The target is a DUF2508 family protein from Erysipelotrichales, possibly a single domain of it: MVFFRKKKQVDLDELFKAKYKEINEIVASGQREMDLEIQISQFELAYHKYDELLELIDQGVDYDRHRFEMLKQDLKKKIDLLKGLNYED

The starting binder is a nanobody, numbered sequentially along its chain: QVQLQESGGGLVQPGGSLRLSCAASGFIFILYDMSWVRQAPGEGREWVSYILGLTSVAYYADSVKGRFTIARDNVKNTLYLLMDSLKSDDTAVYYCARLLRTPDDEFNEEDFDVWGQGTQVTVSS

This is the structural model for those sequences.
């Protein structure tokens, strides 16, 4: 059972790294985006994909959940700031 | 145009302190996470610390944790690195760098898109 558990952990770790890389690529694309609505949409996509990343941690990936919750929350604040620029009271 | 300008480096004795500054211009500072990266003579670049744009949550490399403090002033568009308890191993050129995406555990040059010219920190007895 030790080898089985070690293999499952390696598979989940690779999934986590791939998902995190995907999120980071979306964020980088949004950071370079000149169209505000497209930029917001890209950041929202990344924001929702953070839920998938957190679920991998909940399945047993050995990463600090708090770190990635803070990254997700910071992205949400960025989205809200950009939406405030797009919407005027 | 996007610019980062470091200052505050110098020669200091072991156990001493320095405060580095990085003036940012040409972009909306608060929308970007910011970082300090260092390069010792003859070695590759090593990220030191980064700080998130909106929440100002900070992260540190294990080698500097507890000794260095990263901070940002989003009104003045300035990034800081307060270095305490300096050791000879801290001798390096320190770069201010703008993050496109959050670094993982390993240095990846693709995470950064704008670099300052660097400021030399030398820790010598």
């Amino acid at each position: 059972m030790v080898f089985f558990r070690k293999k499952k952990q390696v598979d989940l770790d690779e999934l986590f790294k791939a998902k995190y890389k995907e999120i980071n690529e979306i964020v980088a694309s949004g950071q370079r985006e000149m169209d505000l609505e497209i930029q917001i949409s890209q950041f929202e996509l990344a924001y929702h994909k953070y839920d998938e990343l957190l679920e991998l941690i909940d399945q047993g990936v050995d990463y600090d959940r708090h770190r990635f919750e803070m990254l997700k929350q910071d992205l949400k604040k960025k989205i809200d700031l950009l939406k405030g620029l797009n919407y005027e009271d | 145009q996007v610019q980062l300008q470091e200052s505050g480096g110098g020669l200091v004795q072991p156990g001493g302190s320095l405060r580095l500054s990085c003036a940012a211009s040409g972009f909306i500072f608060i929308l970007y996470d910011m970082s300090w990266v260092r390069q010792a003579p003859g070695e590759g670049r090593e990220w030191v610390s980064y700080i998130l744009g909106l929440t100002s949550v900070a992260y540190y490399a294990d080698s500097v944790k507890g000794r260095f403090t990263i901070a940002r002033d989003n009104v003045k568009n300035t990034l800081y690195l307060l270095m305490d308890s300096l050791k000879s191993d801290d001798t390096a050129v320190y770069y201010c760098a703008r993050l496109l995406r959050t670094p993982d555990d390993e240095f990846n040059e693709e995470d950064f898109d704008v670099w300052g010219q660097g400021t030399q920190v030398t820790v010598s007895s």

The site is helical, with target Y20, N24, V27, A28, Q31 and R32 along one stretch and R67, M70, L71, D74, K77, K78, L81 and L82 along another. The binder's CDR1 lies against target Q31, K78 and L82, CDR2 gathers around D74, and CDR3 reaches from A28 and R32 across to R67. The structures here are models, so every effect on binding is a prediction and not a measurement.

The first design, S56->Q/V57->T/R101->G, scores above the starting nanobody and becomes the baseline. Binder T57 settles against target M70, which the valine only grazed, while position 56 stays out of steady contact. Removing the arginine at 101 gives up most of its packing on target N24, but neighboring binder L100 gains contact with Q31. Glycine may let CDR3 settle more comfortably, though no single mutation can take the credit.

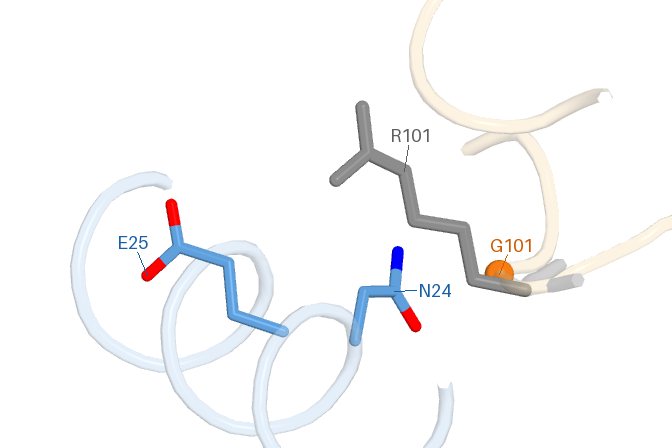
R101->G is shown with the old side chain in gray, the new residue in orange, and target N24 and E25 in blue. Throughout, dashed lines are the polar contacts of just the one model drawn; some don't hold up in repeat predictions, and the text doesn't count them.

L100->I is strongly disfavored by the calculation. The CDR3 leucine rests on target A28 and Q31, and with isoleucine no reliable complex emerges. The two are equal in size and similarly hydrophobic, so the likely issue is shape, since isoleucine branches right beside the backbone.

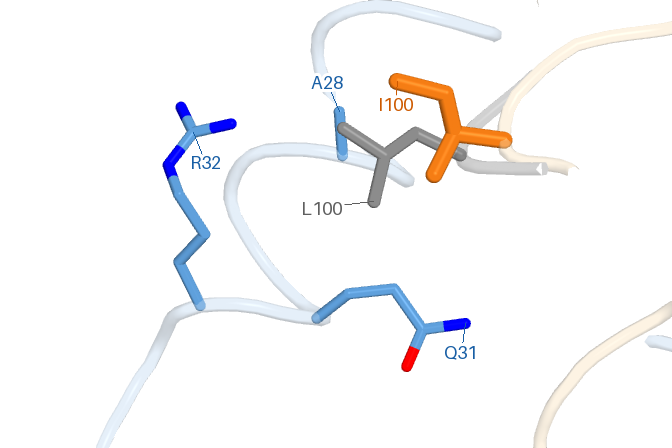
L100->I is shown with target A28, Q31 and R32.

I30->V/D33->Q/Y59->Q is a much poorer predicted binder than the baseline. The pose shifts, binder position 30 leaves target L81, and position 59 leaves R67. Glutamine at 33 removes a negative charge close to target D74, but it also gives up a salt bridge to K78. This design alone cannot separate those costs.

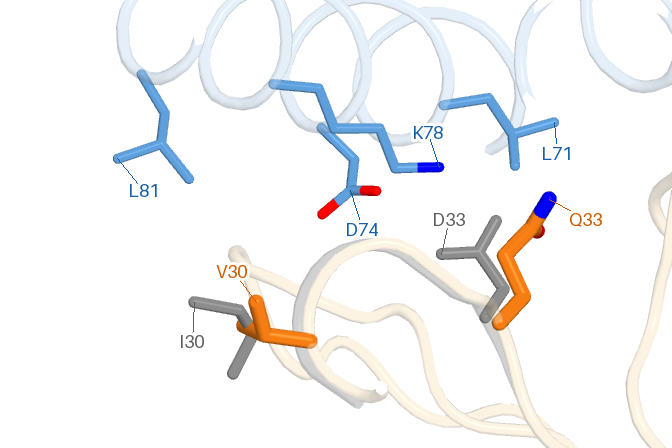
D33->Q and I30->V are shown with target L71, D74, K78 and L81.

G53->K is predicted to weaken binding greatly. The glycine brushes target D74 in the middle of CDR2, and the lysine variant has no dependable pose. A positive charge beside an aspartate looks attractive, but the loop may lack room for it or need a backbone conformation that suits glycine.

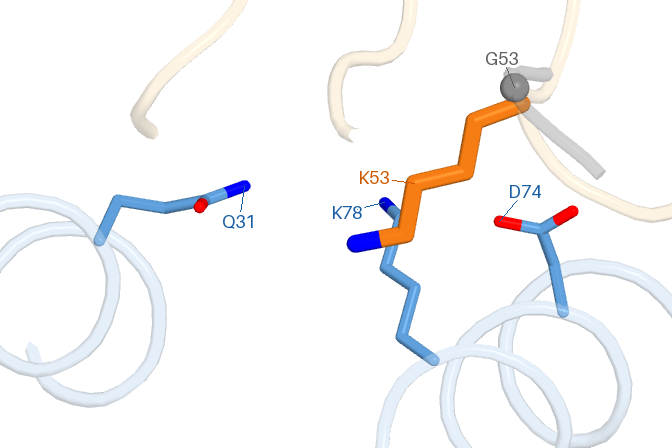
G53->K is overlaid on the baseline pose beside target Q31, D74 and K78.

L52->K/L54->D/T102->F scores far below the baseline. The leucines cover target M70, L71, D74, K77 and K78, while binder T102 hydrogen-bonds to Y20 and N24. The variant cannot be placed with confidence, perhaps because it both charges a packing surface and puts a bulky ring in a polar site.

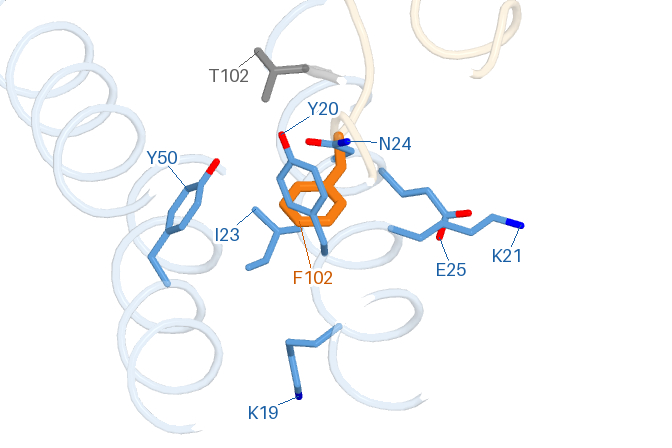
T102->F is overlaid on the baseline pose among target residues including Y20, I23, N24 and Y50.

With D105->S, the modelled interaction gets weaker. This CDR3 aspartate only skims target Y63 in the baseline; serine skims R67 instead, and binder L100 loses its packing on Q31. The aspartate forms a salt bridge with R67 in the starting model, so lost charge attraction is plausible, though the baseline contacts do not establish it.

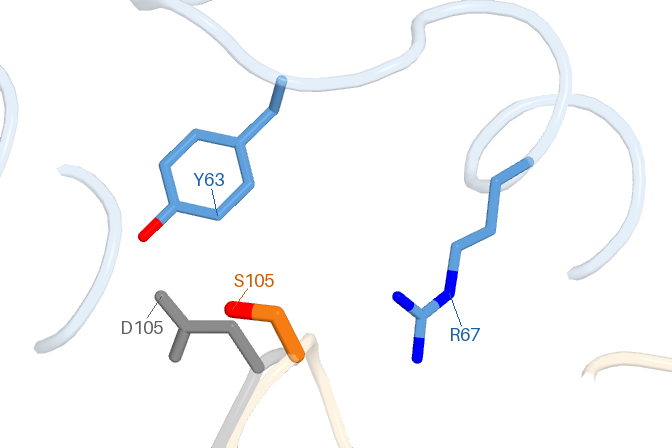
D105->S is shown with target Y63 and R67.

Y59->Q on its own is favored by the calculation and joins the baseline. The tyrosine lies against target R67, which glutamine hardly reaches. Meanwhile CDR3 readjusts: binder T102 gains packing on target Y20 and a hydrogen bond to N24, giving up L71 and a backbone bond to Y20, and binder L100 trades Q31 for R32. The benefit may therefore be indirect. The earlier triple mutant's loss now points to I30->V, D33->Q or the combination of mutations.

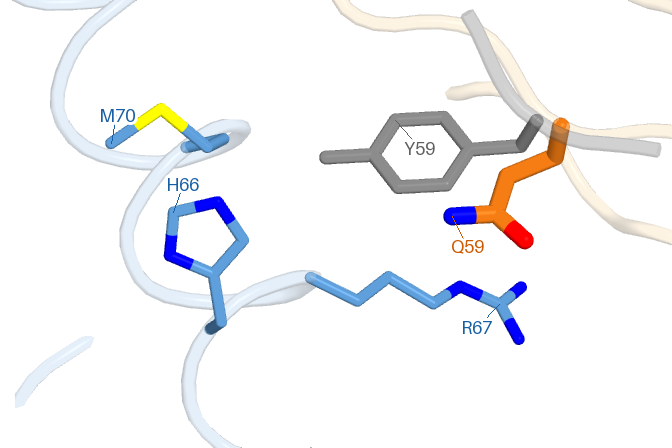
Y59->Q is shown with target H66, R67 and M70.

L100->Y makes a far poorer predicted binder. Leucine now sits on target A28 and R32, and tyrosine yields no trustworthy pose. Together with the isoleucine result, this suggests a surface that fits leucine's particular shape and accepts neither earlier branching nor a large ring.

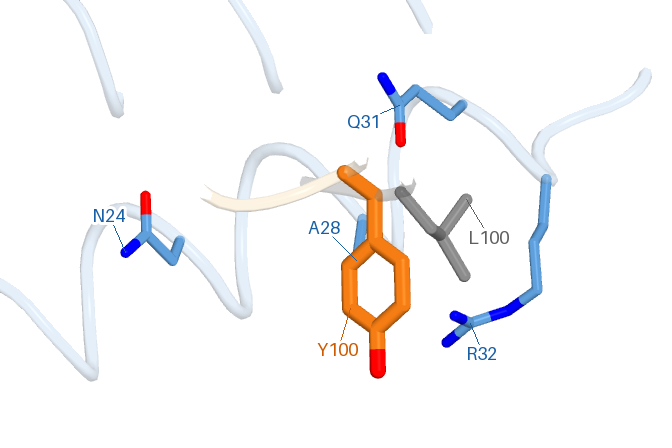
L100->Y is shown with target N24, A28, Q31 and R32.

Y50->K scores below the baseline. Binder Y50 hydrogen-bonds to target R67, whereas lysine puts a positive charge next to that arginine. Trading a hydrogen bond for repulsion probably explains the drop, although CDR3 contacts also rearrange.

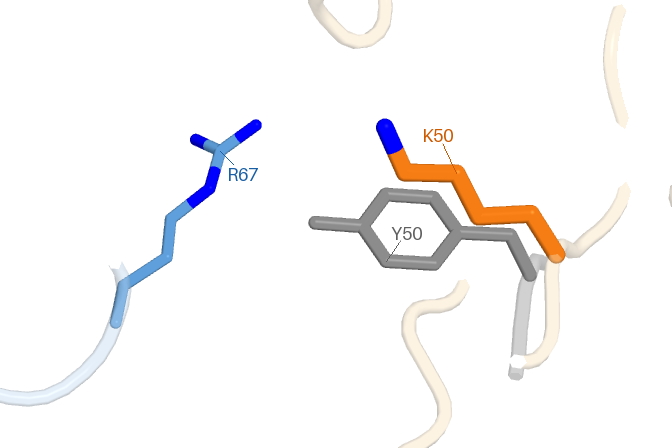
Binder Y50->K is shown with target R67.

For Y32->E/L52->K/T57->S, the modelled interaction gets much weaker. In the baseline these binder residues meet target Q31, the L71 and D74 pair, and M70, respectively. The variant has no convincing pose, so lost nonpolar packing is a reasonable guess that cannot be pinned on one position.

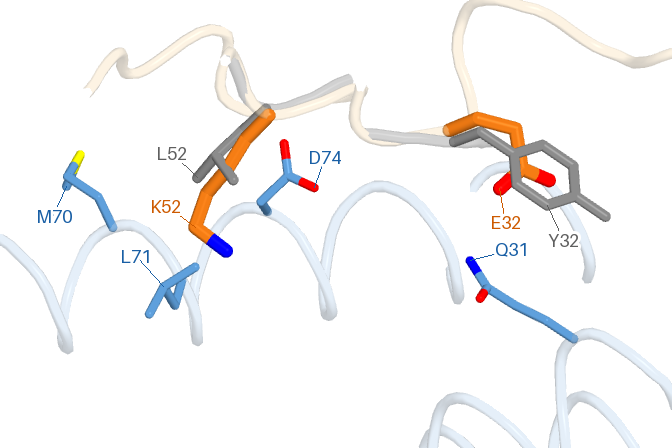
Y32->E and L52->K are overlaid on the baseline pose with target Q31, M70, L71 and D74.

L31->R is heavily disfavored by the calculation. This CDR1 leucine nestles against target K78, L81 and L82, and the arginine variant cannot be reliably placed. A long cationic side chain probably suits neither the two leucines nor the lysine beside them.

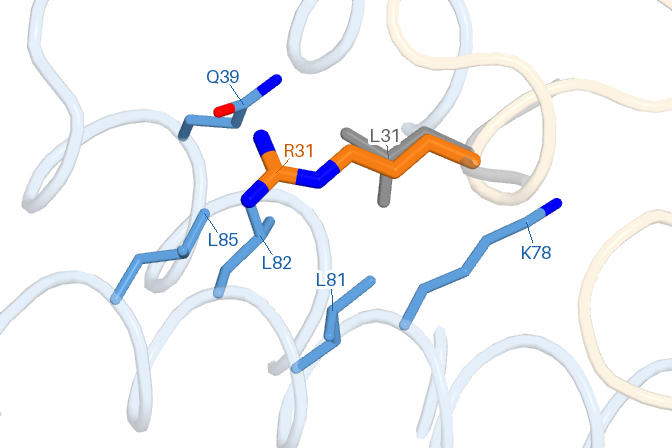
L31->R is overlaid on the baseline pose near target K78, L81, L82 and L85.

L54->K/T57->G/T102->N is predicted to weaken binding sharply. No credible complex results, and each mutation has a possible cost. Lysine would face target K77 and K78, glycine removes the side chain resting on M70, and asparagine may not reproduce threonine's fit against Y20, N24 and V27.

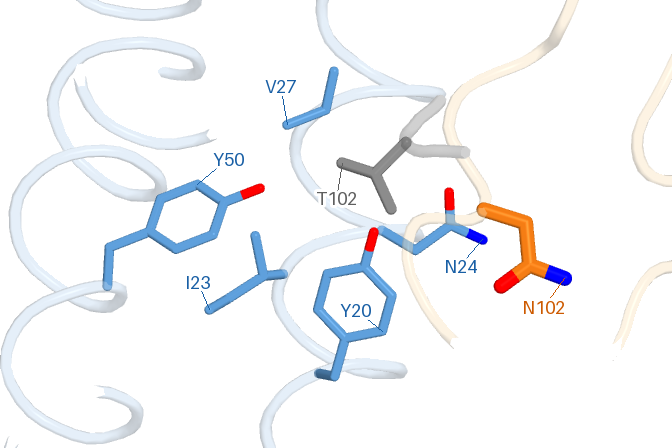
T102->N is overlaid on the baseline pose with target Y20, I23, N24, V27 and Y50.

L31->T also scores far below the baseline. Its pose is uncertain, as with arginine, although threonine carries no charge. The common factor seems to be the loss of leucine's hydrophobic reach toward target L81 and L82.

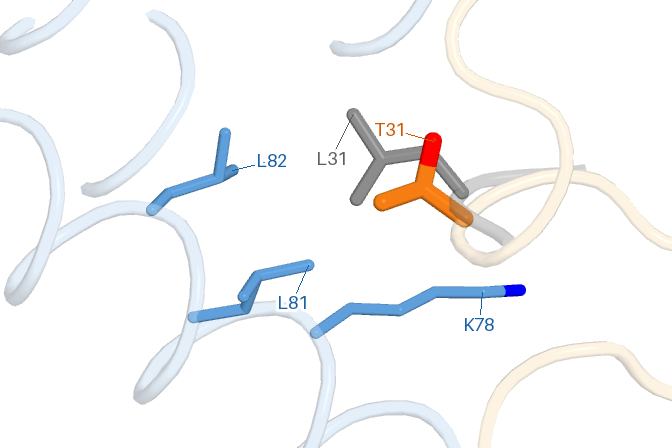
L31->T is overlaid on the baseline pose beside target K78, L81 and L82.

The calculation strongly disfavors G101->P. Glycine lightly touches target N24, V27 and A28, and proline leaves no well-defined complex. Since the starting model accommodates arginine here, proline's constrained backbone and missing amide hydrogen are likelier causes than its size.

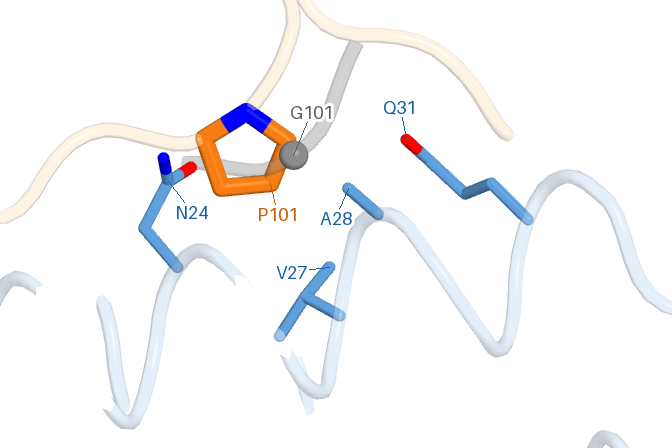
G101->P is overlaid on the baseline pose with target N24, V27, A28 and Q31.

L52->V gives a much poorer predicted binder. Valine still meets target D74 but no longer reaches L71. Binder T57 also loses its packing on M70, and binder T102 its packing on Y20 and N24, suggesting that this leucine helps seat both CDR2 and CDR3.

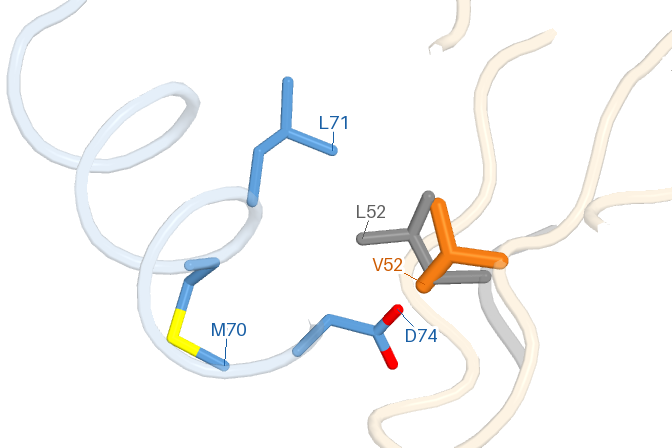
L52->V is shown with target M70, L71 and D74.

With L52->P/G53->R/T102->N, the modelled interaction gets far weaker. The mutations replace the CDR2 residues facing target L71 and D74, along with the threonine bonded to Y20 and N24. No pose is reliable enough to show which matters most, though other substitutions at 52 and 53 are each costly alone.

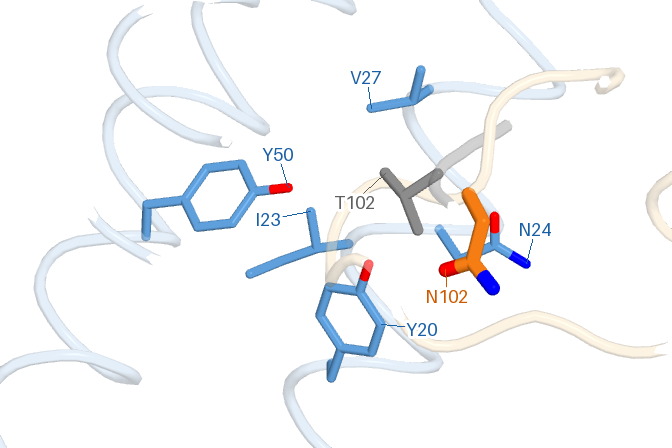
T102->N from this design is laid onto the baseline pose near target Y20, I23, N24 and V27.

L31->V/D33->R/Y50->H scores far below the baseline. It shortens the side chain on target L81 and L82, reverses the charge paired with K78, and replaces the hydrogen-bond partner of R67. Arginine might in principle pair with target D74, but there is no dependable pose to support that.

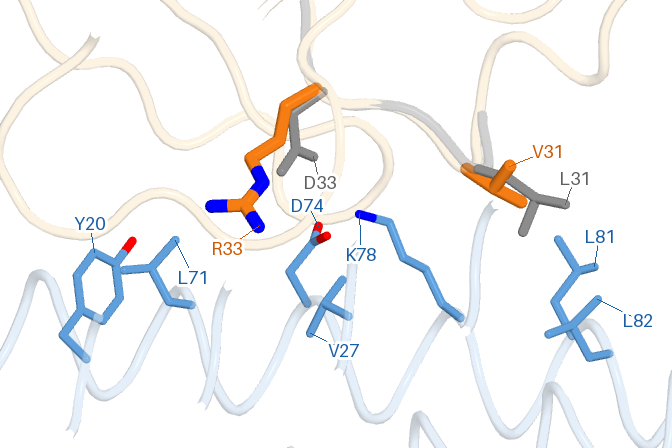
L31->V and D33->R are overlaid on the baseline pose near target L71, D74, K78, L81 and L82.

L52->M is predicted to weaken binding greatly. Leucine fits against target L71 and D74, whereas the methionine variant cannot be placed with confidence. With valine also disfavored, hydrophobicity alone seems insufficient, and both length and branching probably matter.

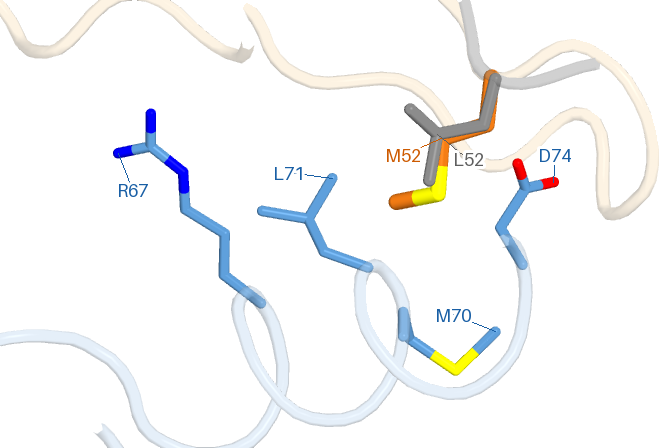
L52->M is shown with target R67, M70, L71 and D74.

L54->V is a better predicted binder and becomes the baseline. Valine keeps the backbone hydrogen bond to target D74 and the packing on K77 and K78, while binder L31 loses contact with L81. A compact nonpolar group can lie against the lysines' aliphatic stems, but the contacts do not explain why it outscores leucine.

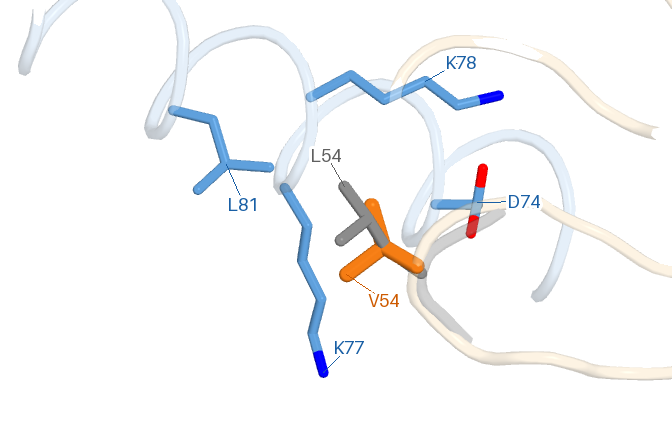
L54->V is shown with target D74, K77, K78 and L81.

The best design overall carries L54->V/S56->Q/V57->T/Y59->Q/R101->G, scores far above the start, and has a confidently modelled interface: QVQLQESGGGLVQPGGSLRLSCAASGFIFILYDMSWVRQAPGEGREWVSYILGVTQTAQYADSVKGRFTIARDNVKNTLYLLMDSLKSDDTAVYYCARLLGTPDDEFNEEDFDVWGQGTQVTVSS

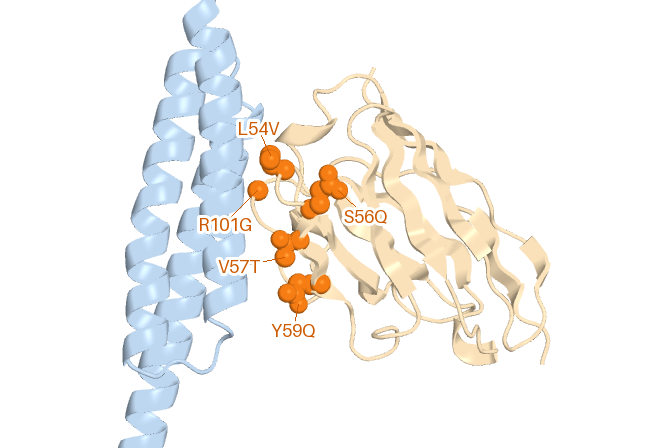
The final complex is shown with the target in pale blue, the binder in pale orange, and side chains that differ from the start as orange spheres.

For this target, the predictions favor closely fitted leucines at three binder positions: L31 against target K78 and L82, L52 against L71 and D74, and L100 against A28 and R32. Every replacement tried at these positions is strongly disfavored, even the conservative ones. Around target D74, they favor a compact CDR2, with glycine at 53, valine at 54, hydrogen bonds from the backbone and from T55, and T57 resting on target M70. In CDR3, the favored arrangement has G101 bonding through its backbone to target Q31 and T102 bonding to Y20 and N24, although T102 is only ever mutated in combination.

The modelled interface also pairs binder D33 and D105 with target K78 and R67, so those acids are best retained, and glutamine is preferred to tyrosine at binder position 59. The calculations argue against positive charge at binder positions 31, 50 and 53, proline at 101, and any assumption that one hydrophobic side chain can stand in for another.